Target, a bacterial transcriptional regulator of the MarR family: MKSSEFKFPIDATIFLIGGKWKCSILCYLFEQPHRTGELRRAMADISQKVLTEQLRELESDGIIERTVYPEVPPRVEYKITDFGLSLEKIITAMCDWGHDNIETVTEARQRRLATTAHLFSE

Starting binder, an antibody Fv: VH: EVQLVESGGGLVQPGRSLRLSCAASGFAFGLINMHWARQVPGKGLEWVSGINWYPRKIEYADSVKGRFAMSRDNAKNSLYLEMNSLRTEDTALYYCAKAFRDLENVDLFIMDVWGQGTTVTVSS VL: DIQMTQSPSSLSASVGDRVTITCRASQSISSYLSWYQQKPGKAPKLLINSASRLQSGVPPWFSGSGSGTDFTLTISSLQPEDFATYYCQQYSSLPYTFGQGTKVEIK

In silico complex, binder last:
């Protein structure tokens, strides 16, 4: 019975870590545990609300775990689980490719922005 | 869990070359800044070189700049130090170390886990 | 380069003693200082970063303090396993530099 499977294995990976923010969050968390505020400062473009939503999804999917330390005020940290750590080679490969091709990708992004601005005037 | 194992040390004559390797496991090697440091018996510790994963940047101590070349192979979880034009003062126990980010200044890095070291002896 | 000077170069103490090791930087390094412990035949072990932040698994009788140019590592109650050489290291700027070390011996 295979009708409920992902069409390709890559679709499962993208379901889990796709989107604008999750891989970047994981790059920080592979290095060490972080509090939300530390991640927010490292990722200046993400809003607090969106960061919290991304962290909740990653936690729900078992990629990261959340720990509350009993301090005043309570300190909340996120860290990579063993399951999350199994993604490391994939994310490293994506980062390496991004480094090698950053100029090409930047130009592509700028072309998309120019096209969008043209279509919607101003 | 985190393990760093250096190899490739030995006895060589001045002016010769050696290549050190560091095998890494138990952490996300390709996303971690790495360093070489050395220790001369009876003397202190000396930083030798560092390699960032991002931005891709390699820095050297002045005493080795132009003679040593650091590199990494993320697919093999391996760090390398090619040591050329070796001098007697390069005799030391060489360590590789991984680093992590300072939480109060995210642009600064701390060496936390070190390997056991590999001995390089440069002697006539 | 930032020079790091440790004091004393060696000391002897009894189990239970309070031990203080100092480290001075040749220019301000803010709080960007690490303390390492090294036992014979072993690699350095990170004890403290950011002058005062204890690493996970480091015994609570270790503490660090200071900022700017003057820093202190304190062992509040020396244990037999604390016999080692201790190094400070600045990471404020490259090249990273170490103090010359302080050997702590048990009487």
């Amino acid at each position: 019975m295979k009708s409920s499977e992902f069409k390709f294995p890559i679709d499962a990976t993208i379901f889990l870590i796709g989107g604008k923010w999750k891989c970047s969050i994981l790059c920080y968390l592979f290095e060490q545990p972080h509090r939300t505020g530390e991640l927010r400062r490292a990722m200046a473009d993400i809003s607090q609300k969106v960061l919290t939503e991304q962290l909740r999804e990653l936690e729900s999917d078992g990629i990261i775990e959340r720990t509350v330390y009993p301090e005043v005020p309570p300190r909340v940290e996120y860290k990579i689980t063993d399951f999350g750590l199994s993604l490391e080679k994939i994310i490293t490969a994506m980062c390496d490719w991004g480094h090698d091709n950053i100029e090409t990708v930047t130009e592509a992004r700028q072309r998309r922005l120019a096209t969008t601005a043209h279509l919607f005037s101003e | 869990e985190v393990q760093l194992v250096e190899s490739g040390g030995g006895l060589v004559q001045p002016g010769r070359s050696l290549r050190l390797s560091c095998a890494a496991s138990g952490f996300a090697f390709g996303l971690i800044n790495m360093h070489w440091a050395r220790q001369v018996p009876g003397k202190g510790l000396e930083w030798v070189s560092g390699i960032n994963w991002y931005p891709r940047k390699i820095e050297y101590a002045d005493s080795v700049k132009g003679r040593f070349a650091m590199s990494r192979d993320n697919a093999k979880n391996s760090l390398y130090l090619e040591m050329n034009s070796l001098r007697t003062e390069d005799t030391a126990l060489y360590y590789c170390a991984k680093a992590f980010r300072d939480l109060e200044n995210v642009d600064l890095f701390i060496m936390d886990v070190w390997g056991q070291g590999t001995t390089v002896t440069v002697s006539s | 380069d930032i020079q790091m000077t440790q004091s004393p170069s060696s000391l002897s103490a009894s189990v239970g003693d309070r031990v203080t090791i100092t480290c001075r930087a040749s220019q301000s390094i803010s709080s960007y200082l690490s303390w390492y412990q090294q036992k014979p035949g072993k690699a350095p072990k990170l004890l403290i970063n950011s002058a005062s932040r204890l690493q996970s698994g480091v015994p609570p009788w270790f503490s660090g303090s200071g900022s700017g140019t003057d820093f202190t590592l304190t062992i509040s109650s020396l244990q037999p396993e604390d016999f080692a050489t201790y190094y400070c290291q600045q990471y404020s700027s490259l090249p990273y530099t170490f103090g010359q070390g302080t050997k702590v011996e048990i009487k």

The site comprised a helical stretch of the target from Cys27 to Glu31, the loop from Gln32 to His34, and further helical faces running from Glu38 to Ala42 and from Leu85 to Asp100. The starting antibody met it with the three heavy-chain CDRs and a little framework. The prefixes H: and L: denote the heavy and light chains, and residues without a prefix belong to the target. Numbering is sequential along each chain and follows no antibody scheme. All structures and binding outcomes here were computed, and none was measured in an assay.

## Mutant 1: H:Phe100 to Val

Replacing H:Phe100 with Val in CDR-H3 increased predicted affinity over the starting design. Valine lay against Glu31 and Gln32, as the ring had, and neighbouring H:Arg101 gained close contact with Glu31. A compact side chain may have let the loop settle more snugly on this polar surface. The mutant became the current lead.

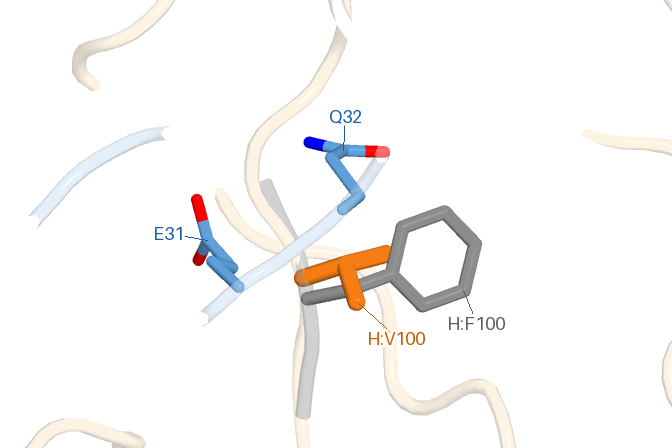
H:Phe100 to Val beside Glu31 and Gln32, with the old side chain in gray, the new one in orange and target residues in blue. Dashes in these pictures mark polar contacts in a single prediction; the text follows the consensus of the predictions, so the two can differ.

## Mutant 2: H:Trp53 to Met

The change of H:Trp53 to Met, in CDR-H2, was predicted to be harmful. Tryptophan had rested on Cys27 and Cys95, whereas methionine only grazed His99. H:Leu31 and H:Tyr54 picked up contact with Cys95, and H:Tyr54 hydrogen-bonded to Asp96, but the bonds from H:Asn77 to Lys89 and from the H:Leu103 backbone to Arg41 disappeared. A flexible chain probably covered the cysteines less well than a broad, rigid ring. Tryptophan stayed.

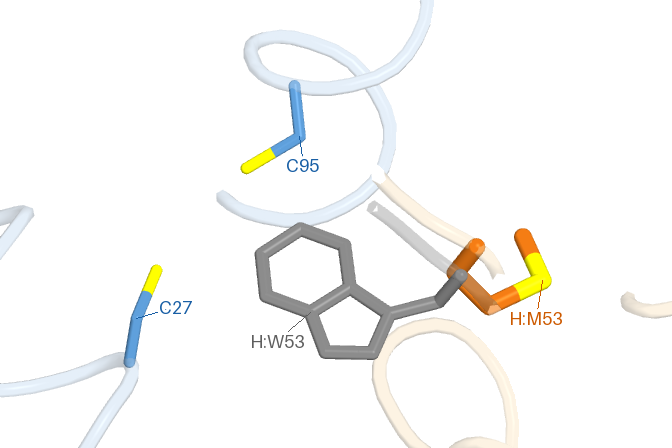
H:Trp53 to Met, with Cys27 and Cys95.

## Mutant 3: H:Leu103 to Pro

With H:Leu103 changed to Pro in CDR-H3, predicted affinity was lower than in the current lead. Proline preserved the contact with Glu38 but not the backbone hydrogen bond to Arg41. Its ring restricts the backbone and removes the amide hydrogen, which may have strained the loop. It was not adopted.

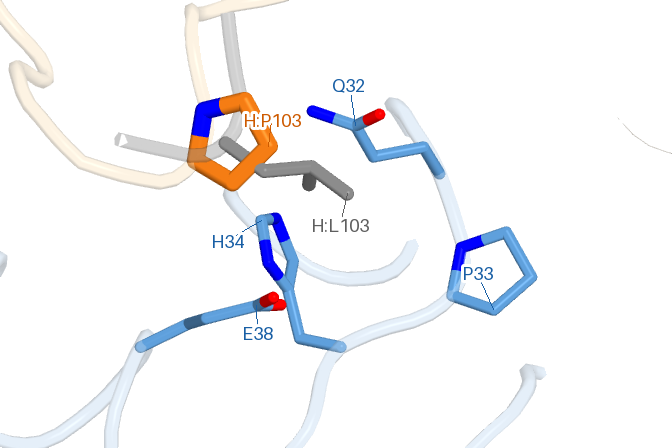
H:Leu103 to Pro near Gln32, Pro33, His34 and Glu38.

## Mutant 4: H:Leu31 to Ile

Exchanging H:Leu31 for Ile in CDR-H1 was predicted to be harmless, leaving binding about the same. Leucine had touched Phe30, and isoleucine also reached Cys27, while the H:Leu103 backbone lost its bond to Arg41. The two equally sized, nonpolar isomers seemed to serve alike, and the current lead stood.

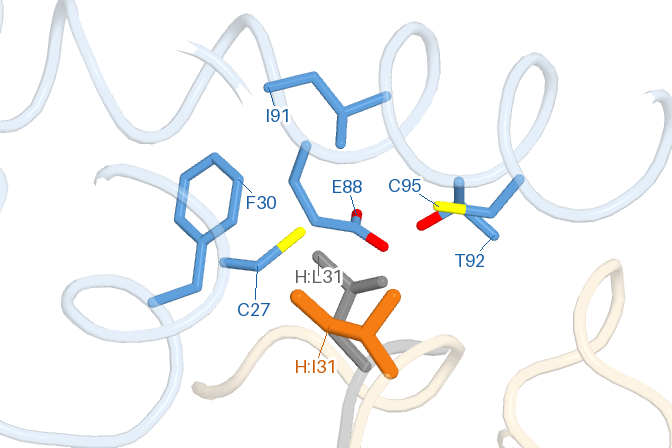
H:Leu31 to Ile among Cys27, Phe30, Glu88, Ile91, Thr92 and Cys95.

## Mutant 5: H:Gly30 to Gln and H:Leu103 to Val

This mutant combined H:Gly30 to Gln in CDR-H1 with H:Leu103 to Val, and was predicted to bind far worse. No reliable binding arrangement emerged, so the new contacts were unknown. Glycine had sat at the edge of Glu88 and Thr92, while leucine had engaged Glu38 and Arg41. A side chain at H:30 could have crowded the helix, but this pair alone could not assign the cause. Both replacements were dropped.

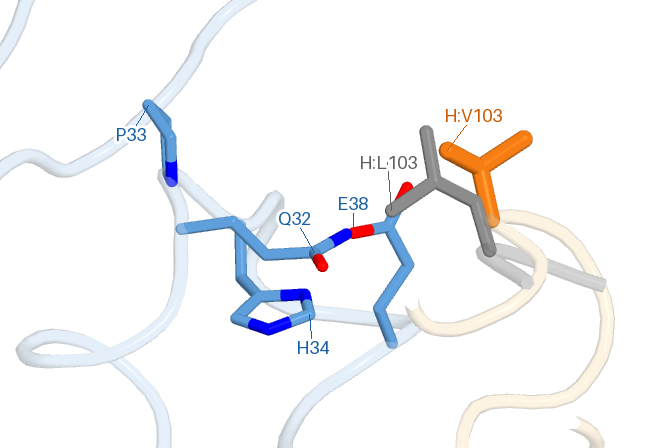
The H:Leu103 to Val replacement, with Gln32, Pro33, His34 and Glu38.

## Mutant 6: H:Ala99 to Asp

The predicted effect of H:Ala99 to Asp, at the start of CDR-H3, was strongly negative. Alanine had only brushed Glu31, and the mutant could not be placed on the target with confidence. An added carboxylate may have repelled Glu31 or disturbed the base of the loop. Alanine was retained.

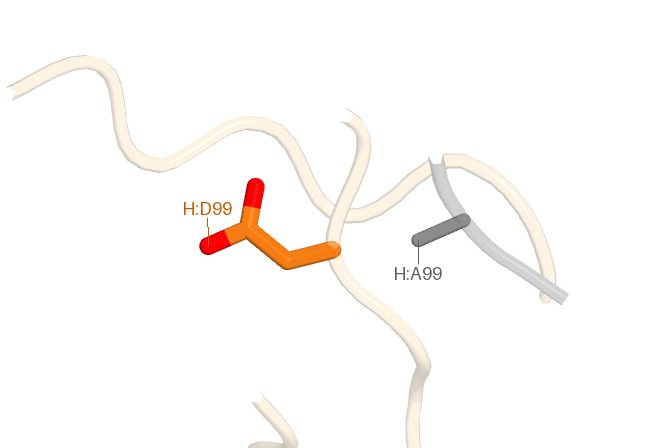
H:Ala99 to Asp, with no target residue near enough to be drawn.

## Mutant 7: H:Leu31 to His

Predicted affinity decreased when H:Leu31 became His. Yet histidine reached beyond Phe30 to Cys27, Glu88, Ile91 and Thr92, and hydrogen-bonded to Glu88 and Thr92. H:Arg56 also drew closer to Asp96. These gains did not explain the result. Possibly, burying a polar ring in a largely nonpolar pocket cost more in lost hydration than the new bonds repaid. The current lead was unchanged.

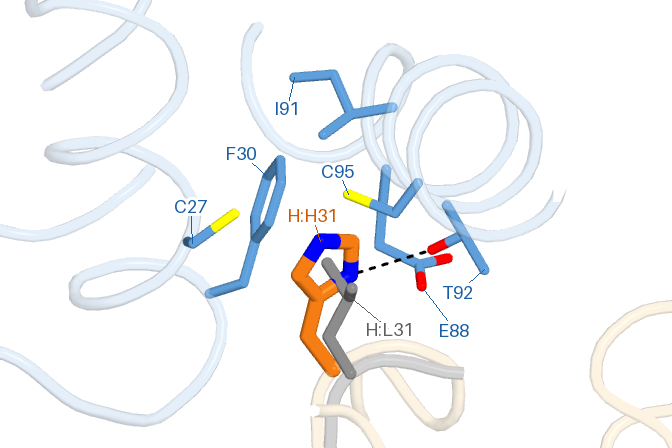
H:Leu31 to His, surrounded by Cys27, Phe30, Glu88, Ile91, Thr92 and Cys95.

## Mutant 8: H:Val100 to Tyr and H:Arg101 to Asn

Together, H:Val100 to Tyr and H:Arg101 to Asn were predicted to be very harmful, and no dependable complex was modelled. Valine had fitted against Glu31 and Gln32. Arginine had lain against Tyr28 and Glu31, formed a salt bridge with Glu31, and made backbone hydrogen bonds to Glu31 and Gln32. The pair restored bulk at H:100 and removed reach and charge at H:101, either of which could have mattered. Neither was kept.

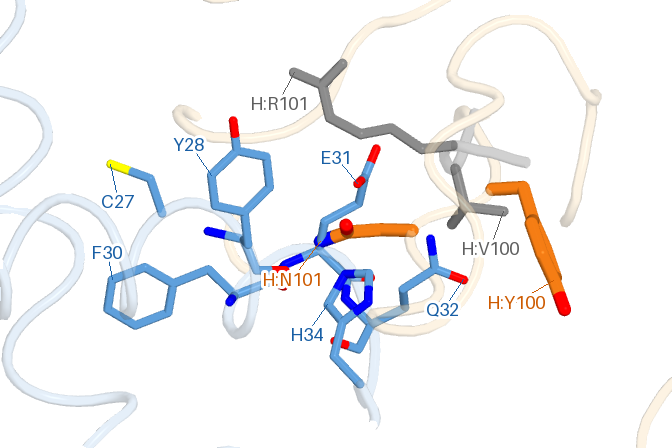
H:Val100 to Tyr and H:Arg101 to Asn, laid onto the earlier design's pose near Tyr28, Glu31, Gln32 and His34.

## Mutant 9: H:Arg101 to His

On its own, H:Arg101 to His made predicted affinity much lower. Again the placement on the target was uncertain. Histidine is shorter than arginine and mostly uncharged at neutral pH, so it probably could not both reach Tyr28 and pair with Glu31. Asparagine would have shared that limitation. Arginine remained.

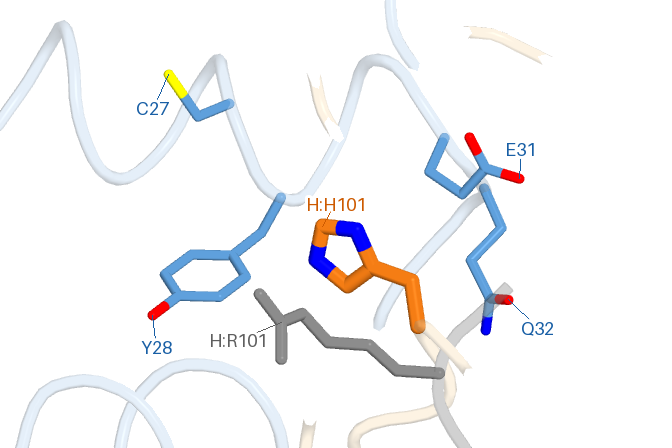
H:Arg101 to His beside Cys27, Tyr28, Glu31 and Gln32.

## Mutant 10: H:Leu103 to Val

Tried alone, H:Leu103 to Val had an essentially neutral predicted effect and was not carried forward. Like proline, valine kept the Glu38 contact and lost the backbone bond to Arg41. That bond therefore seemed dispensable, making backbone restriction the likelier problem with proline. The result also pointed to H:Gln30, alone or in combination, as the source of the loss in mutant 5.

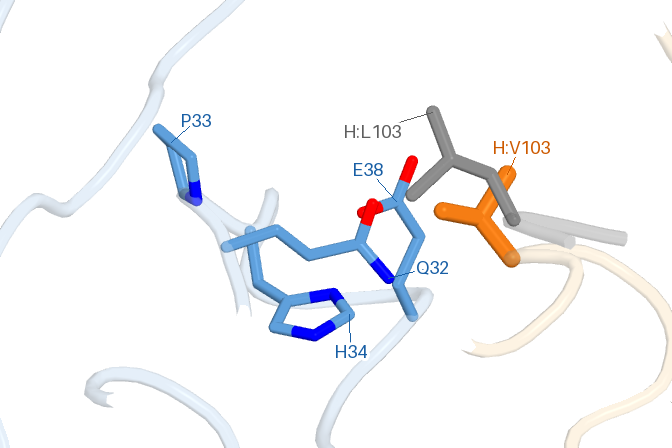
H:Leu103 to Val next to Gln32, Pro33, His34 and Glu38.

## Mutant 11: H:Leu31 to Phe and H:Lys57 to Glu

The mutant carrying H:Leu31 to Phe and, in CDR-H2, H:Lys57 to Glu was predicted to bind better. Where leucine had met only Phe30, phenylalanine nestled among Cys27, Phe30, Glu88, Ile91, Thr92 and Cys95. Neither residue at H:57 touched the target consistently. The H:Gly30 backbone gained a hydrogen bond to Glu88, and H:Arg101 and H:Leu103 both engaged His34, while H:Trp53 left Cys95 and H:Val106 left Ala42.

Filling the pocket without burying polar atoms was a plausible explanation, but the charge reversal at H:57 was never tested separately and may have contributed. Both replacements entered the current lead.

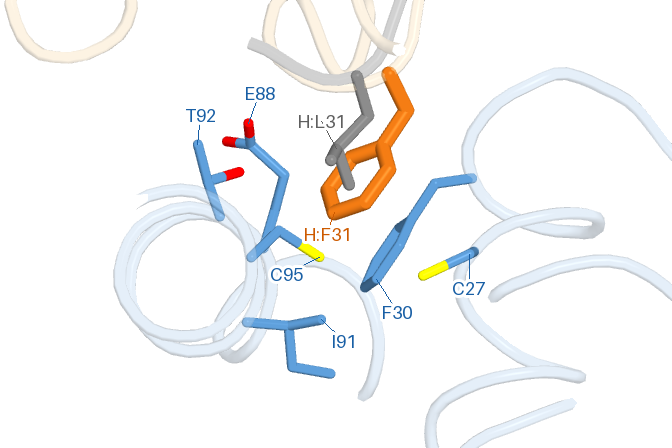
H:Leu31 to Phe among Cys27, Phe30, Glu88, Ile91, Thr92 and Cys95.

## Mutant 12: H:Gly30 to Arg and H:Leu103 to Met

Predicted affinity decreased sharply with H:Gly30 to Arg plus H:Leu103 to Met. Arginine touched Thr92 and formed a salt bridge with Asp96, but the backbone bond to Glu88 was gone. H:Ala28 also lost Phe30 and Glu88, and H:Phe31 lost Cys27. Methionine kept Glu38 and bonded to Arg41 through its backbone, but gave up Gln32 and His34.

New contacts from H:Trp53 to Glu31 and Cys95, and from H:Val106 to Ala42, evidently did not compensate. A side chain at H:30 may have displaced CDR-H1, although methionine could not be ruled out as a cause. The pair was discarded.

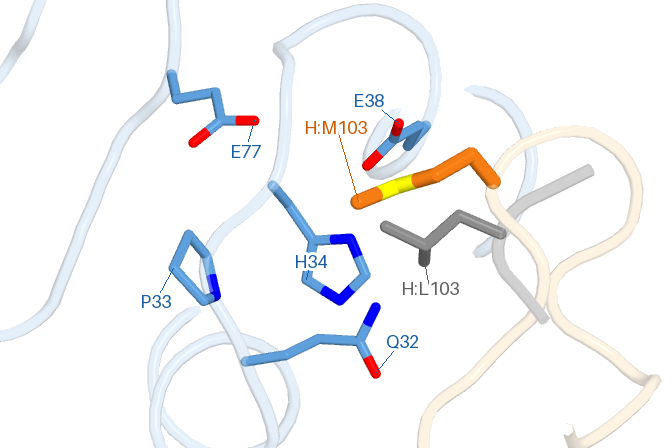
The H:Leu103 to Met replacement near Gln32, Pro33, His34 and Glu38.

## Mutant 13: H:Phe31 to Leu and H:Val100 to Ser

Returning H:Phe31 to Leu while changing H:Val100 to Ser had a large negative predicted effect. Leucine retained only Phe30 from the pocket, and serine held Glu31 but not Gln32. Contacts from H:Gly30 to Glu88, H:Asn74 to Thr92 and H:Arg101 to His34 also vanished. Both replacements removed nonpolar surface, and their shares of the loss could not be separated. The current lead stood.

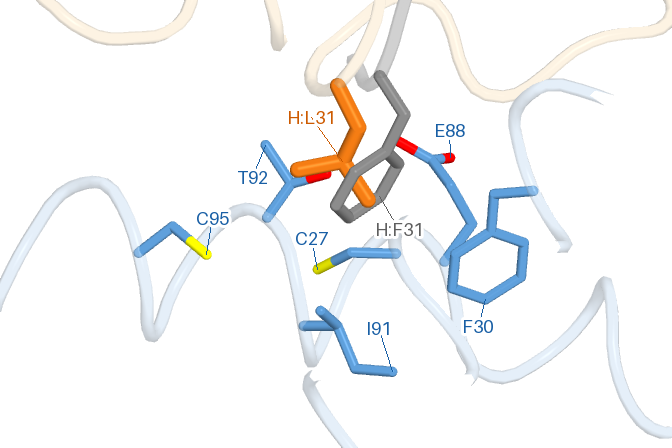
The H:Phe31 to Leu replacement, with Cys27, Phe30, Glu88, Ile91, Thr92 and Cys95.

## Mutant 14: H:Val106 to Asn

Replacing H:Val106 with Asn in CDR-H3 was predicted to be helpful. Valine had made no lasting target contact in the current lead, whereas asparagine rested against Ala42. A polar amide may have suited this edge of the site, next to Arg41, although no new hydrogen bond appeared. This mutant became the current lead.

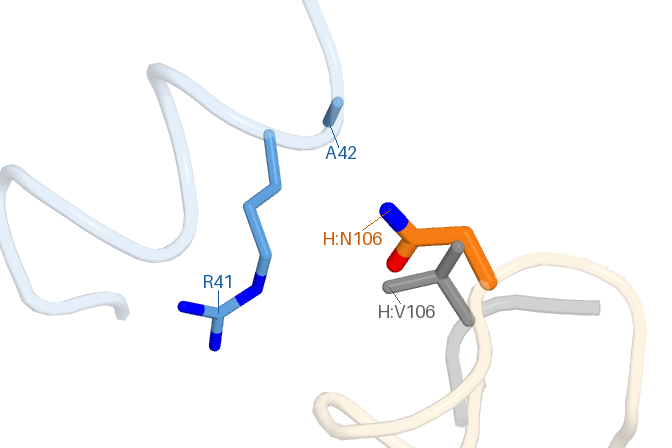
H:Val106 to Asn beside Arg41 and Ala42.

## Mutant 15: H:Phe29 to Val

Predicted affinity was far lower after H:Phe29 to Val in CDR-H1. Phenylalanine had only skimmed Glu88, and valine made no consistent contact. The effects spread further: H:Ala28 lost Phe30, H:Gly30 lost its bond to Glu88, and H:Val100 lost Gln32, despite new hydrogen bonds from H:Asn74 to Asp96 and from H:Asn106 to the Arg41 backbone. Phenylalanine here commonly faces into the antibody core, so it probably supported the shape of the loop. It was left in place.

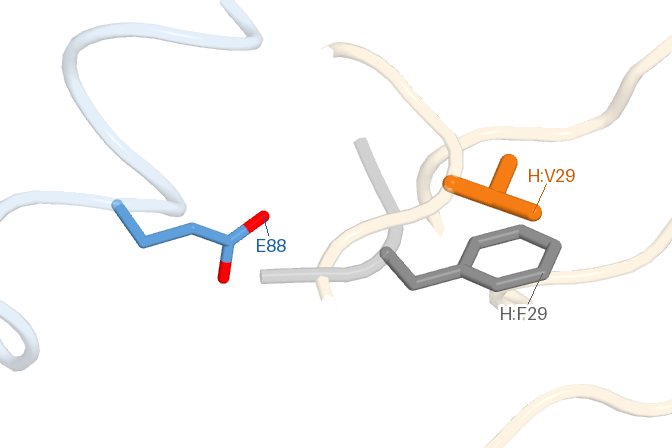
H:Phe29 to Val, with Glu88.

## Mutant 16: H:Phe31 to Tyr

With H:Phe31 changed to Tyr, the antibody was predicted to bind much worse, and no trustworthy pose was obtained. The only chemical difference was a hydroxyl on the ring that had filled the pocket between Phe30 and Cys95. The pocket may have lacked room or a bonding partner for it, consistent with the decline seen for polar histidine. Phenylalanine was kept.

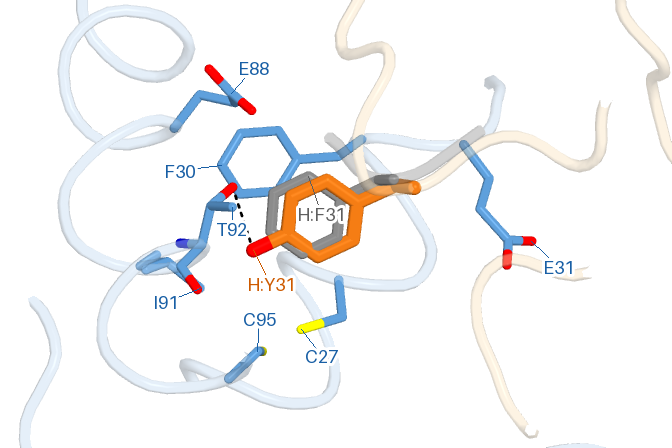
H:Phe31 to Tyr among Cys27, Phe30, Glu31, Glu88, Ile91, Thr92 and Cys95.

## What this target wants from a binder

The best design overall was mutant 14: VH: EVQLVESGGGLVQPGRSLRLSCAASGFAFGFINMHWARQVPGKGLEWVSGINWYPREIEYADSVKGRFAMSRDNAKNSLYLEMNSLRTEDTALYYCAKAVRDLENNDLFIMDVWGQGTTVTVSS VL: DIQMTQSPSSLSASVGDRVTITCRASQSISSYLSWYQQKPGKAPKLLINSASRLQSGVPPWFSGSGSGTDFTLTISSLQPEDFATYYCQQYSSLPYTFGQGTKVEIK

It carried H:Leu31 to Phe, H:Lys57 to Glu, H:Phe100 to Val and H:Val106 to Asn. Its predicted affinity was far higher than that of the starting design, and its interface was modelled with moderate confidence.

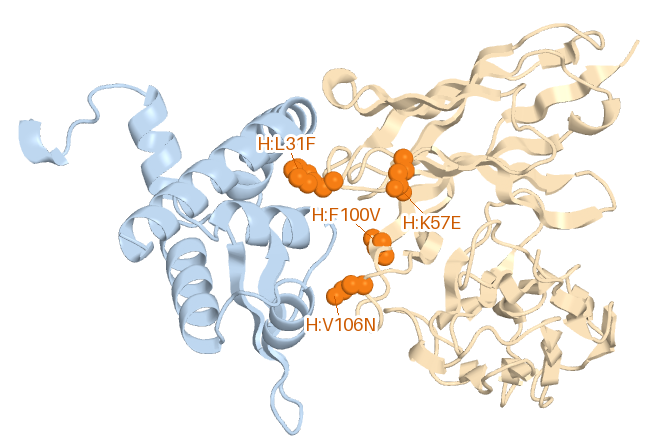
The final complex, with the target in pale blue, the binder in pale orange and the side chains that differ from the start as orange spheres.

The predictions favored nonpolar rings between the target's helices: H:Phe31 in the pocket lined by Cys27, Phe30, Ile91 and Cys95, and H:Trp53 over the two cysteines. They also favored keeping H:Phe29 and H:Gly30, probably to hold CDR-H1 in position. In CDR-H3 they favored a long, positive H:Arg101 at Glu31, preceded by small H:Ala99 and compact H:Val100, with leucine or valine at H:103 and a polar H:Asn106 by Ala42. H:Arg56 paired with Asp96 and Asp100 but was never varied, and neither was H:Glu104, which lay close to the like charge of Glu38.

The predictions disfavored polar rings at H:31, a smaller residue at H:29 or H:53, an acid at H:99, loss of the arginine at H:101, proline at H:103 and, less certainly, long side chains at H:30. Extra hydrogen bonds or salt bridges did not by themselves raise predicted affinity, which seemed to depend more on close fit and well-supported loops.